Editing a nanobody against a GSKIP domain-containing protein

The starting design is a nanobody of 124 residues, modelled against a GSKIP domain-containing protein from Pancrustacea, possibly just one domain of it. Every structure here is computed, and each change in binding is a model's judgement of the interface, not a measurement.

Target: MSCEEEKVLCKEQWRSEANAVIQDVSSGLLSAAVSEVLEITDGGIYINVSTLEGNKYCIELSPNGFAIVGNGFDVRDLKEKQYFETPYSLLDSLSPMYRENFYKQLSSKLEEVQKQRD

Starting nanobody: QVQLVESGGGLVQAGGSLRLSCAASERTSSILLSGWFRQAPGKEREFVAAISWSGGWIDYADSVKGRFTISRDNNKNTISLQMNSLKPEDTAVYYCAAAVLVRRGFRYGLDPHWGQGTQVTVSS

The two are predicted to dock like this:
């Protein structure tokens, strides 16, 4: 079912999905929050992130995936978009510190799961 | 479903070398991180080394730095652990592990997979 057919549900769905993404990635960032300036549409939502390096980006979450749309909060100043299937691959491309934090946490979670199985 | 199969374990004299390999059943970029853990008798399983899918992130336990090297061959869908200058303290069952990305709608989950282990015994 497309979001265009159920307008109110599509906005709530985008907000919910964006909040889930933010929760998943926030430990590797200085900040992540849904844009209060750029409108949520049936075509997607915008998330502002500040990396541990101090760089700021605006990210579009849409049916096409994740794309960097601006080199700053609340801006869509990039003319060409590269889409990533996951927020992890997008942030991995942008932030060496995110990459380090993410893989250290992932490695630690593998160790924890194995101990619980034993 | 990803299955992991280790090989290369065995008995080796102190100061010697062994190379462990771990083959994954699927050639896929959905494996985000692969690595090795080990467990000696009477001890907890401990981290040894890990490598990301791209090879851009590698980490080692302090006890093996400079002696062990993890590598990845994406064409054969394997990771390897080259173990040099082996010590009796390296004696353990070595386990291959992978974190696999699983898609559910717009969200992704991370699914841990483990091999059955391969014994490495280092005699003095």
């Amino acid at each position: 079912m497309s979001c265009e057919e159920e307008k109110v549900l599509c906005k709530e769905q985008w907000r919910s999905e964006a909040n889930a993404v933010i929760q998943d990635v926030s430990s590797g960032l200085l900040s992540a929050a849904v844009s209060e300036v750029l409108e949520i549409t049936d075509g997607g939502i915008y998330i502002n992130v500040s990396t541990l390096e101090g760089n700021k980006y605006c990210i579009e979450l849409s049916p096409n995936g994740f794309a960097i749309v601006g080199n700053g909060f609340d801006v869509r100043d990039l003319k060409e978009k590269q889409y990533f299937e996951t927020p992890y691959s997008l942030l991995d491309s942008l932030s060496p510190m995110y990459r380090e934090n993410f893989y250290k946490q992932l490695s630690s979670k593998l160790e924890e799961v194995q101990k619980q199985r034993d | 479903q990803v299955q992991l199969v280790e090989s290369g374990g065995g008995l080796v004299q102190a100061g010697g070398s062994l190379r462990l390999s771990c083959a994954a059943s699927e050639r896929t970029s959905s494996i985000l991180l692969s690595g090795w853990f080990r467990q000696a008798p009477g001890k907890e399983r401990e981290f040894v080394a890990a490598i990301s899918w791209s090879g851009g992130w590698i980490d080692y336990a302090d006890s093996v730095k400079g002696r062990f090297t993890i590598s990845r061959d994406n064409n054969k869908n394997t990771i390897s652990l080259q173990m040099n200058s082996l010590k009796p303290e390296d004696t353990a069952v070595y386990y291959c592990a992978a974190a696999v990305l699983v898609r559910r709608g717009f969200r992704y989950g991370l699914d841990p997979h483990w091999g059955q282990g391969t014994q490495v015994t280092v005699s003095s």

Numbering runs sequentially along each chain, not by an antibody scheme. The nanobody lies along the target's helical stretch from Arg99 to Gln114. Its CDR1 residues Leu32 and Leu33 meet the middle, Trp57 in CDR2 covers the Arg99 end, and framework residues Phe37, Arg45 and Trp114 cover the other. CDR3 also reaches target Tyr88 and a second helix carrying Trp14, Glu17 and Asp24.

Each step edits the nanobody and is compared with the template, the best design so far. The starting design is the first template.

Step 1. What does Ala99Val + Phe106Tyr do in CDR3?

Prediction: The pair is expected to make little difference, so the template stays. Valine keeps alanine's contact with target Leu106 and adds target Leu110. Tyrosine retains target Glu17 but loses phenylalanine's contact with target Trp14. A gain and a loss may cancel, or neither may matter much.

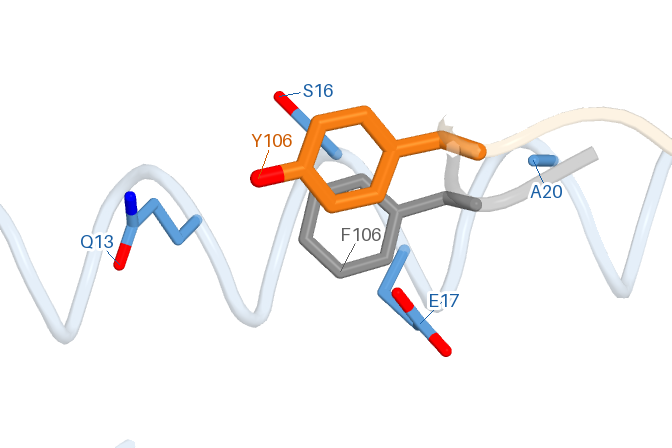
Phe106Tyr near target Gln13, Ser16, Glu17 and Ala20, with the old binder laid onto the new pose, the old side chain gray, the new one orange and target residues blue. These views use one predicted model apiece and draw its polar contacts as dashes; a bond that most other predictions lack is treated as absent in the text.

Step 2. How does Leu33Phe + Ala99Gly fare?

Prediction: It is less likely to bind, by the model, and is dropped. Leu33 rests against target Tyr103, Leu106 and Ser107, and Ala99 against that same leucine. The variant cannot be placed reliably, so its contacts are unknown. A rigid ring might crowd the helix, while glycine removes a nonpolar methyl group.

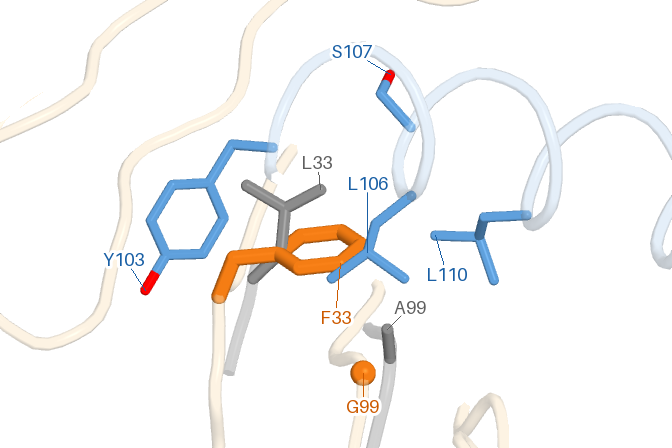
Leu33Phe + Ala99Gly beside target Tyr103, Leu106, Ser107 and Leu110.

Step 3. What follows from Trp57Lys + Phe106Tyr?

Prediction: These edits are expected to hurt, and the template stands. Trp57 spreads across target Arg99, Glu100, Tyr103 and Lys104, with a hydrogen bond to the glutamate. No dependable arrangement emerges for the variant. Since Tyr106 was tolerated in step 1, suspicion falls on lysine, which replaces a broad ring with a positive charge near two basic residues.

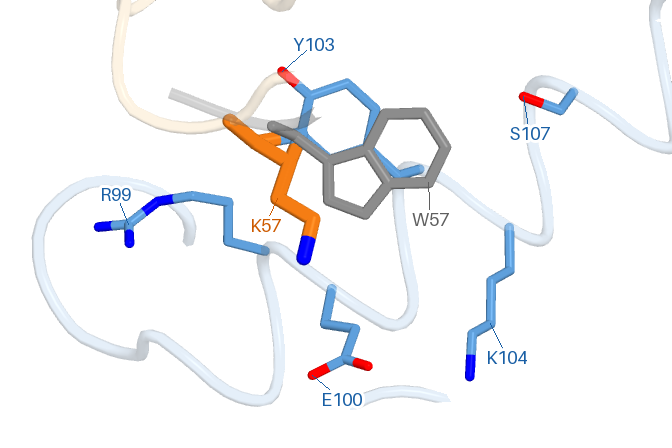
Trp57Lys with target Arg99, Glu100, Tyr103 and Lys104.

Step 4. What about Leu32Ile + Leu33Ile in CDR1?

Prediction: Binding becomes less likely, by the model, so neither edit is kept. The leucines cover target Phe102, Tyr103, Leu106 and Ser107, whereas the variant's position is uncertain. Isoleucine is just as large and nonpolar but branches closer to the backbone, which suggests that shape matters at one or both sites.

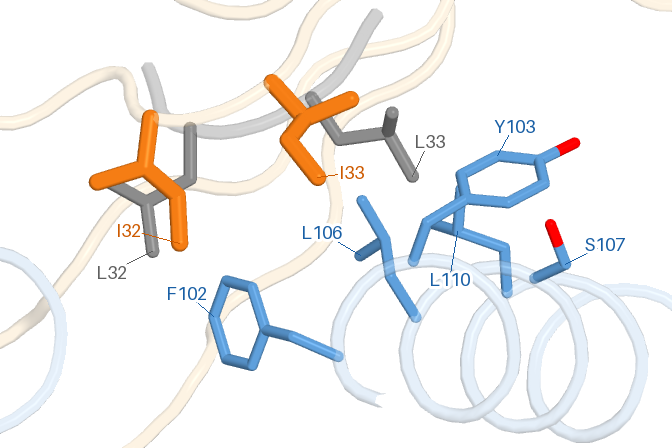
Leu32Ile + Leu33Ile along target Phe102, Tyr103, Leu106 and Ser107.

Step 5. What happens with Ser52Pro in CDR2?

Prediction: Proline is expected to hurt and is discarded. Serine sits against target Tyr103, and after the edit the model finds no convincing fit. Proline restricts the backbone and lacks both a hydroxyl and an amide hydrogen, so it may disturb the loop that presents Trp57.

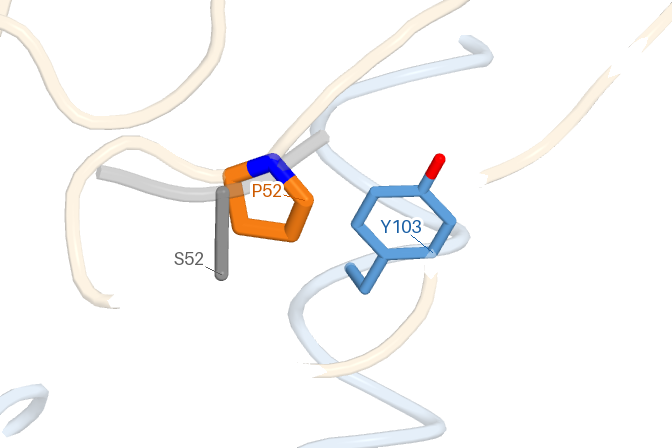
Ser52Pro next to target Tyr103.

Step 6. How does Leu33Ala compare?

Prediction: By the model, this variant is less likely to bind, and Leu33 stays. The complex is too uncertain for new contacts to be read. Alanine is probably too short to fill leucine's place against target Tyr103, Leu106 and Ser107. This single edit shows that the position matters in its own right.

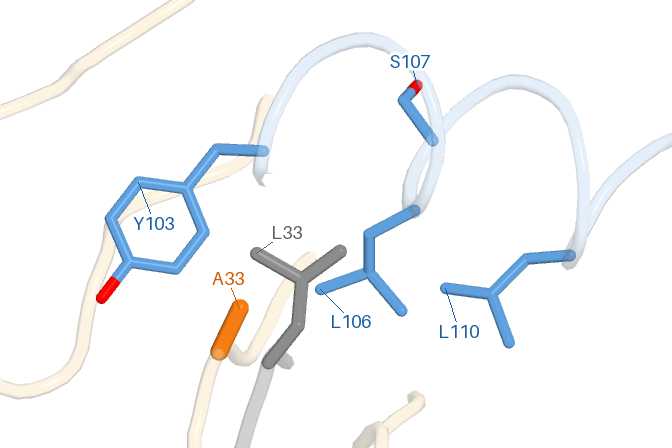
Leu33Ala facing target Tyr103, Leu106, Ser107 and Leu110.

Step 7. What does Tyr108Trp do in CDR3?

Prediction: It is expected neither to help nor to hurt, leaving the template as it is. Tyrosine leans on target Tyr88, while tryptophan meets target Glu85 and Thr86 instead. The larger ring seems to trade one patch for another without gain.

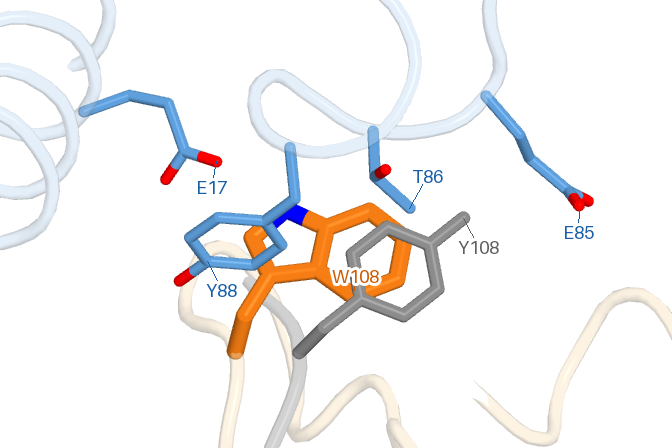
Tyr108Trp among target Glu17, Glu85, Thr86 and Tyr88.

Step 8. And Tyr108Phe?

Prediction: This edit is expected to help, and it enters the template. Phenylalanine keeps target Tyr88 and adds target Thr86 and Pro87, although the nanobody's Phe106 loses touch with target Glu17. A plausible reading is that a compact ring with no polar group settles into this patch better than tyrosine or tryptophan.

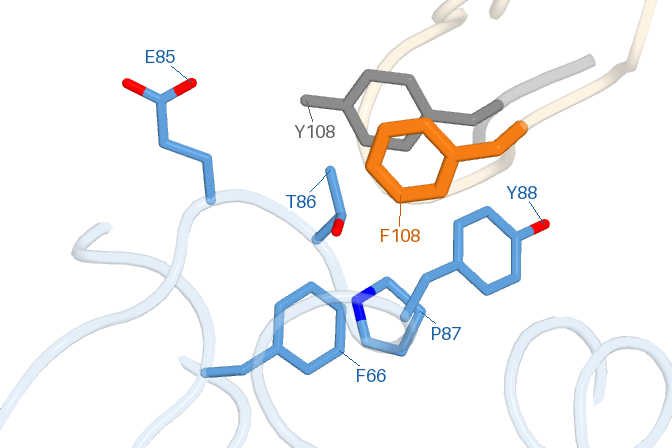
Tyr108Phe with target Phe66, Thr86, Pro87 and Tyr88.

Step 9. What comes of Gly56Leu in CDR2?

Prediction: The design is about as likely to bind as before, by the model, and the edit is not adopted. Glycine only grazes target Arg99, whereas leucine lies against it. Nanobody Ser54 gains a hydrogen bond to target Asp92 and Phe106 regains target Glu17, but a salt bridge from nanobody Glu44 to target Lys115 disappears. Added contacts need not mean a net gain.

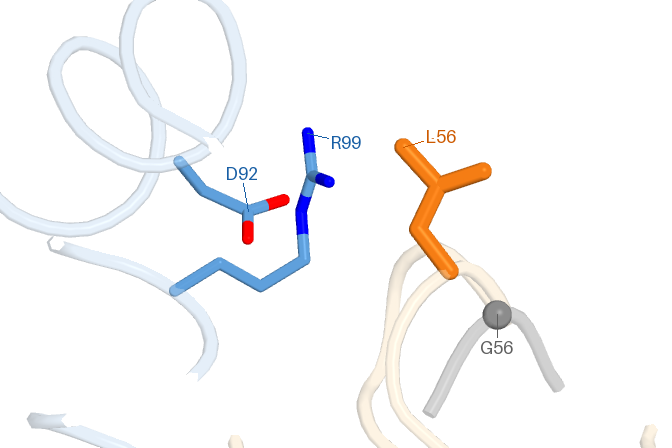
Gly56Leu near target Asp92 and Arg99.

Step 10. How does Arg103Trp in CDR3 turn out?

Prediction: The swap is expected to hurt and is left behind. Arginine just brushes target Glu85, and tryptophan just brushes target Glu17. Elsewhere, nanobody Leu32 gains target Tyr88 and Ser54 bonds to target Asp92. However, Phe106 loses target Trp14, Phe108 loses target Thr86, and the Glu44 salt bridge goes. The bulky ring may unsettle its own loop.

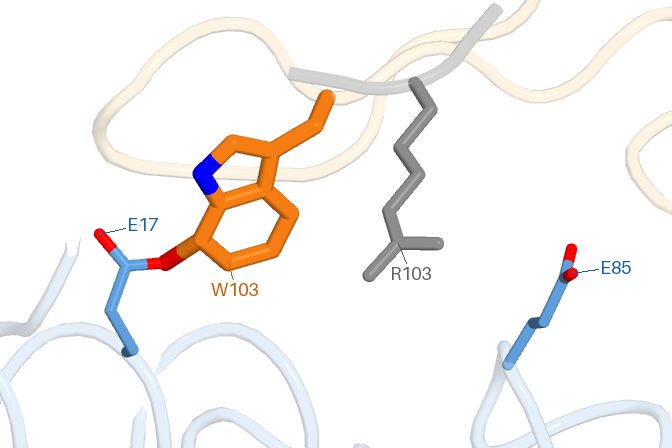
Arg103Trp with target Glu17 and Glu85.

Step 11. What is the effect of Arg107Gln + Phe108Trp?

Prediction: Together they make binding less likely, by the model, so the template holds. In the template, Arg107 hydrogen-bonds to target Ser16, forms a salt bridge with target Glu17 and contacts target Ala20. Neutral glutamine cannot form that bridge and only skims the helix. Tryptophan gives up phenylalanine's seat on target Thr86, Pro87 and Tyr88 for glancing contacts, and nanobody Phe106 loses target Trp14. Either edit could be responsible.

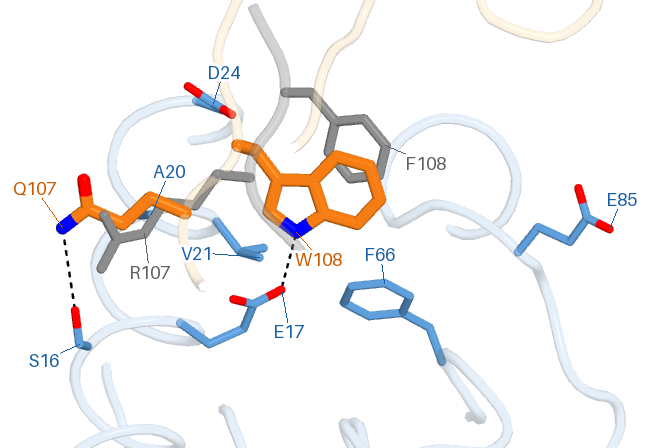
Arg107Gln + Phe108Trp near target Ser16, Glu17, Ala20, Val21, Asp24 and Glu85.

Step 12. Where does Ser52Thr + Phe106Leu lead?

Prediction: It is expected to hurt badly and is rejected. Ser52 adjoins target Tyr103, and Phe106 now nestles among target Leu9, Trp14, Leu61, Ser62 and Pro63. The variant has no trustworthy placement. Leucine may underfill the aromatic ring's site, or threonine's extra methyl may crowd the tyrosine, but the two effects cannot be separated.

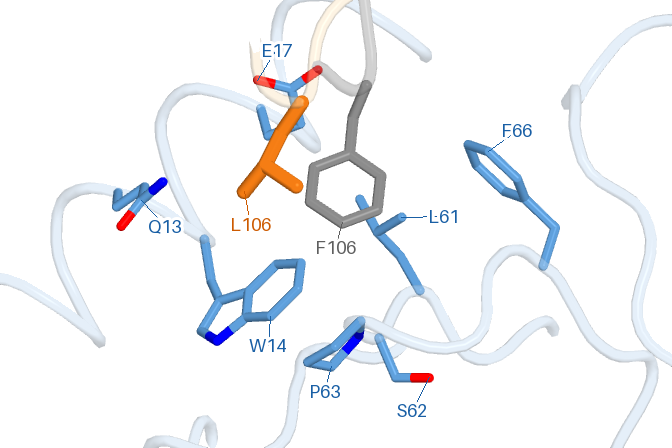
Phe106Leu beside target Trp14, Leu61, Ser62 and Pro63.

Step 13. What does Arg103Thr + Leu110Val bring to CDR3?

Prediction: This design is more likely to bind, by the model, and becomes the template. Threonine makes no lasting contact where arginine grazed target Glu85, and valine meets target Leu106 just as leucine did. The nanobody even loses its Glu44 salt bridge and the hydrogen bond from Trp114 to target Gln114. The contacts do not explain the gain.

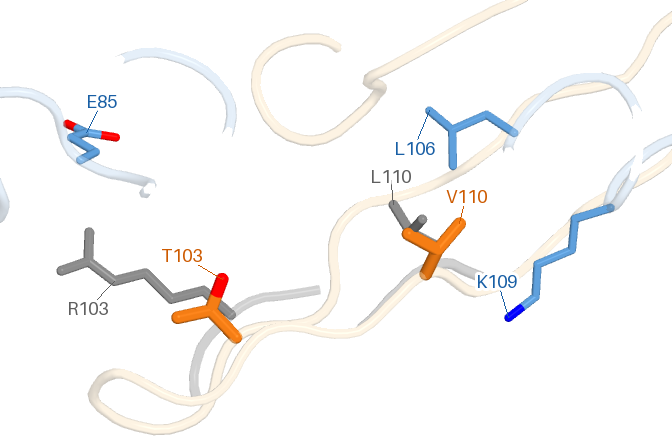
Arg103Thr + Leu110Val with target Glu85, Leu106 and Lys109.

Step 14. What happens with Leu101Val + Val110Leu?

Prediction: A large drop in binding is expected, and both edits are set aside. Leu101 rests on target Tyr88, but the shorter valine only grazes target Thr86. The restored leucine touches target Phe102 as well as target Leu106, while nanobody Leu32 loses the latter. The Glu44 salt bridge returns and Trp57 gains target Arg99, evidently without making up the difference.

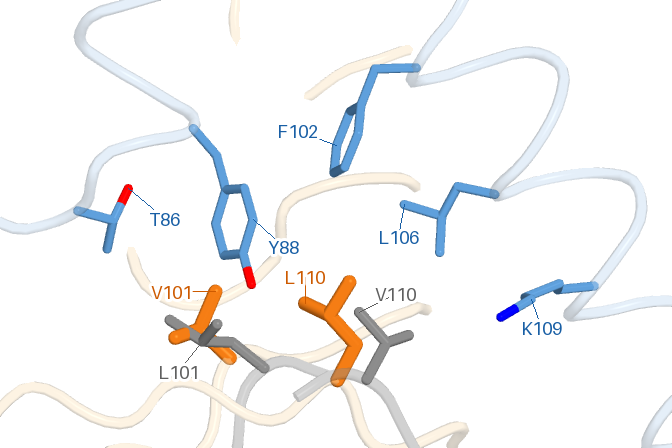
Leu101Val + Val110Leu among target Thr86, Tyr88, Phe102 and Leu106.

Step 15. And Val110Leu alone?

Prediction: It is expected to hurt, so valine stays. Both side chains contact target Leu106, but with leucine the nanobody's Leu32 loses that residue and Leu101 loses target Tyr88. Valine may leave its neighbours more room to settle. This supports a role for valine in step 13, and suggests that Leu101Val deepened the loss in step 14.

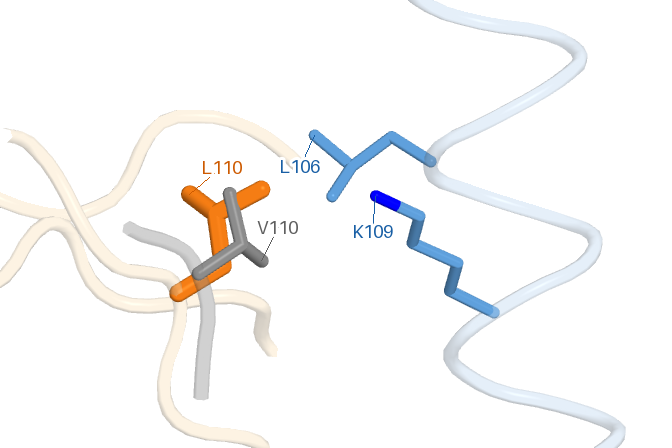
Val110Leu beside target Leu106 and Lys109.

Step 16. How does Leu33Ile + Ala97Ser fare?

Prediction: The model makes this variant less likely to bind, and the template is unchanged. Isoleucine keeps target Leu106 and Ser107 but misses leucine's contact with target Tyr103. Serine touches target Leu110 as alanine did, though it brings a hydroxyl to a nonpolar partner. Both changes could contribute.

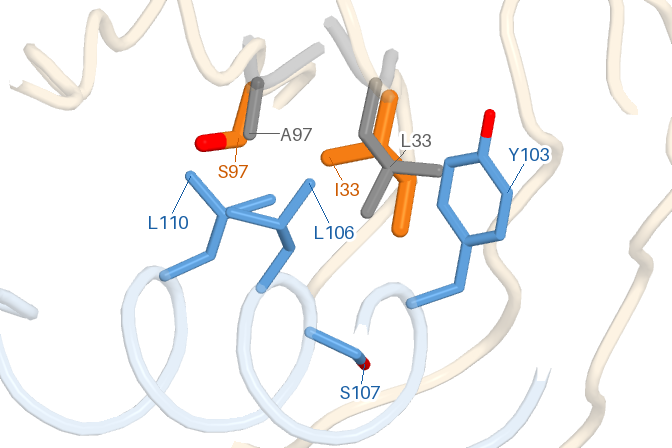
Leu33Ile + Ala97Ser against target Tyr103, Leu106, Ser107 and Leu110.

Step 17. What does Ser54Asn + Gly56Leu do in CDR2?

Prediction: The combination is expected to help, and both edits are kept. Serine has no consistent partner in the template, whereas asparagine hydrogen-bonds to target Asp92. Leucine again lies along target Arg99, which glycine only skims. Nanobody Trp53 gains a hydrogen bond to target Tyr103, Trp57 gains target Arg99, and Leu101 adds target Thr86. Gly56Leu alone was neutral on an earlier template, which hints at a role for asparagine, but Ser54Asn is never tested separately.

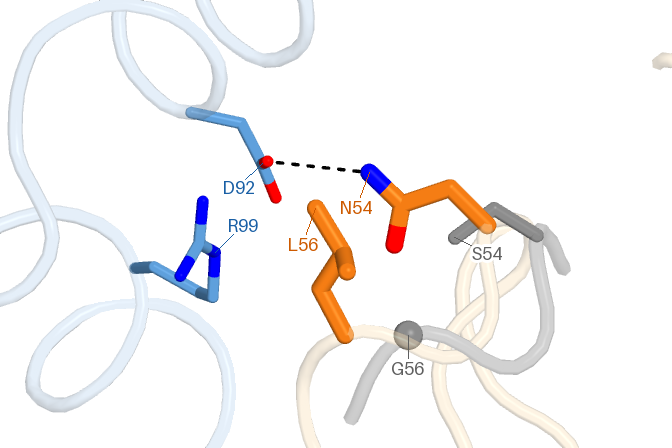
Ser54Asn + Gly56Leu with target Asp92 and Arg99.

The best design overall carries Ser54Asn + Gly56Leu + Arg103Thr + Tyr108Phe + Leu110Val. By the model, it is far more likely to bind than the starting design, and its interface is predicted with confidence.

Final nanobody: QVQLVESGGGLVQAGGSLRLSCAASERTSSILLSGWFRQAPGKEREFVAAISWNGLWIDYADSVKGRFTISRDNNKNTISLQMNSLKPEDTAVYYCAAAVLVTRGFRFGVDPHWGQGTQVTVSS

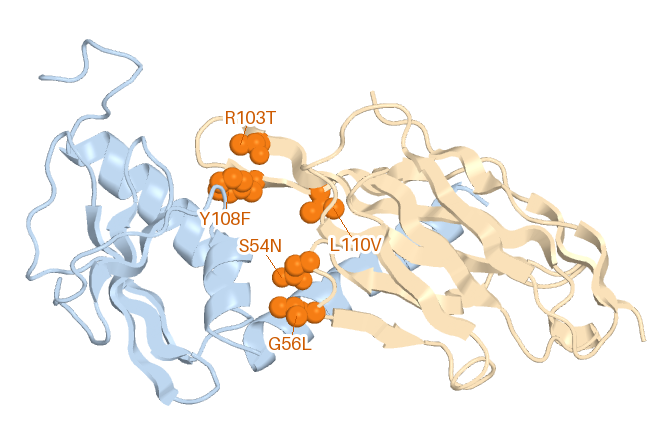
The final complex, with the target pale blue, the nanobody pale orange and side chains that differ from the start as orange spheres.

For this target, the predictions favor closely fitted nonpolar side chains along the helix carrying its Phe102, Tyr103, Leu106 and Leu110. On the nanobody, that means leucines at 32 and 33, valine rather than leucine at 110, and small residues at 52 and 97. Toward the target's Arg99 they favor the broad ring of Trp57, with Leu56 alongside and Asn54 offering a hydrogen bond to target Asp92.

In CDR3 they favor Phe108 and Leu101 against the target's Thr86 to Tyr88, an aromatic ring at 106 near target Trp14, and positively charged Arg107 by target Glu17. Nanobody position 103 needs no direct contact, and threonine serves there.

The predictions argue against alanine at nanobody position 33, proline at 52, tryptophan at 103 and a return to leucine at 110. With less certainty, because these edits came in pairs, they also discourage isoleucine or phenylalanine at 33, lysine at 57, valine at 101, leucine at 106 and glutamine at 107. Throughout, they favor the shape that fits over added bulk.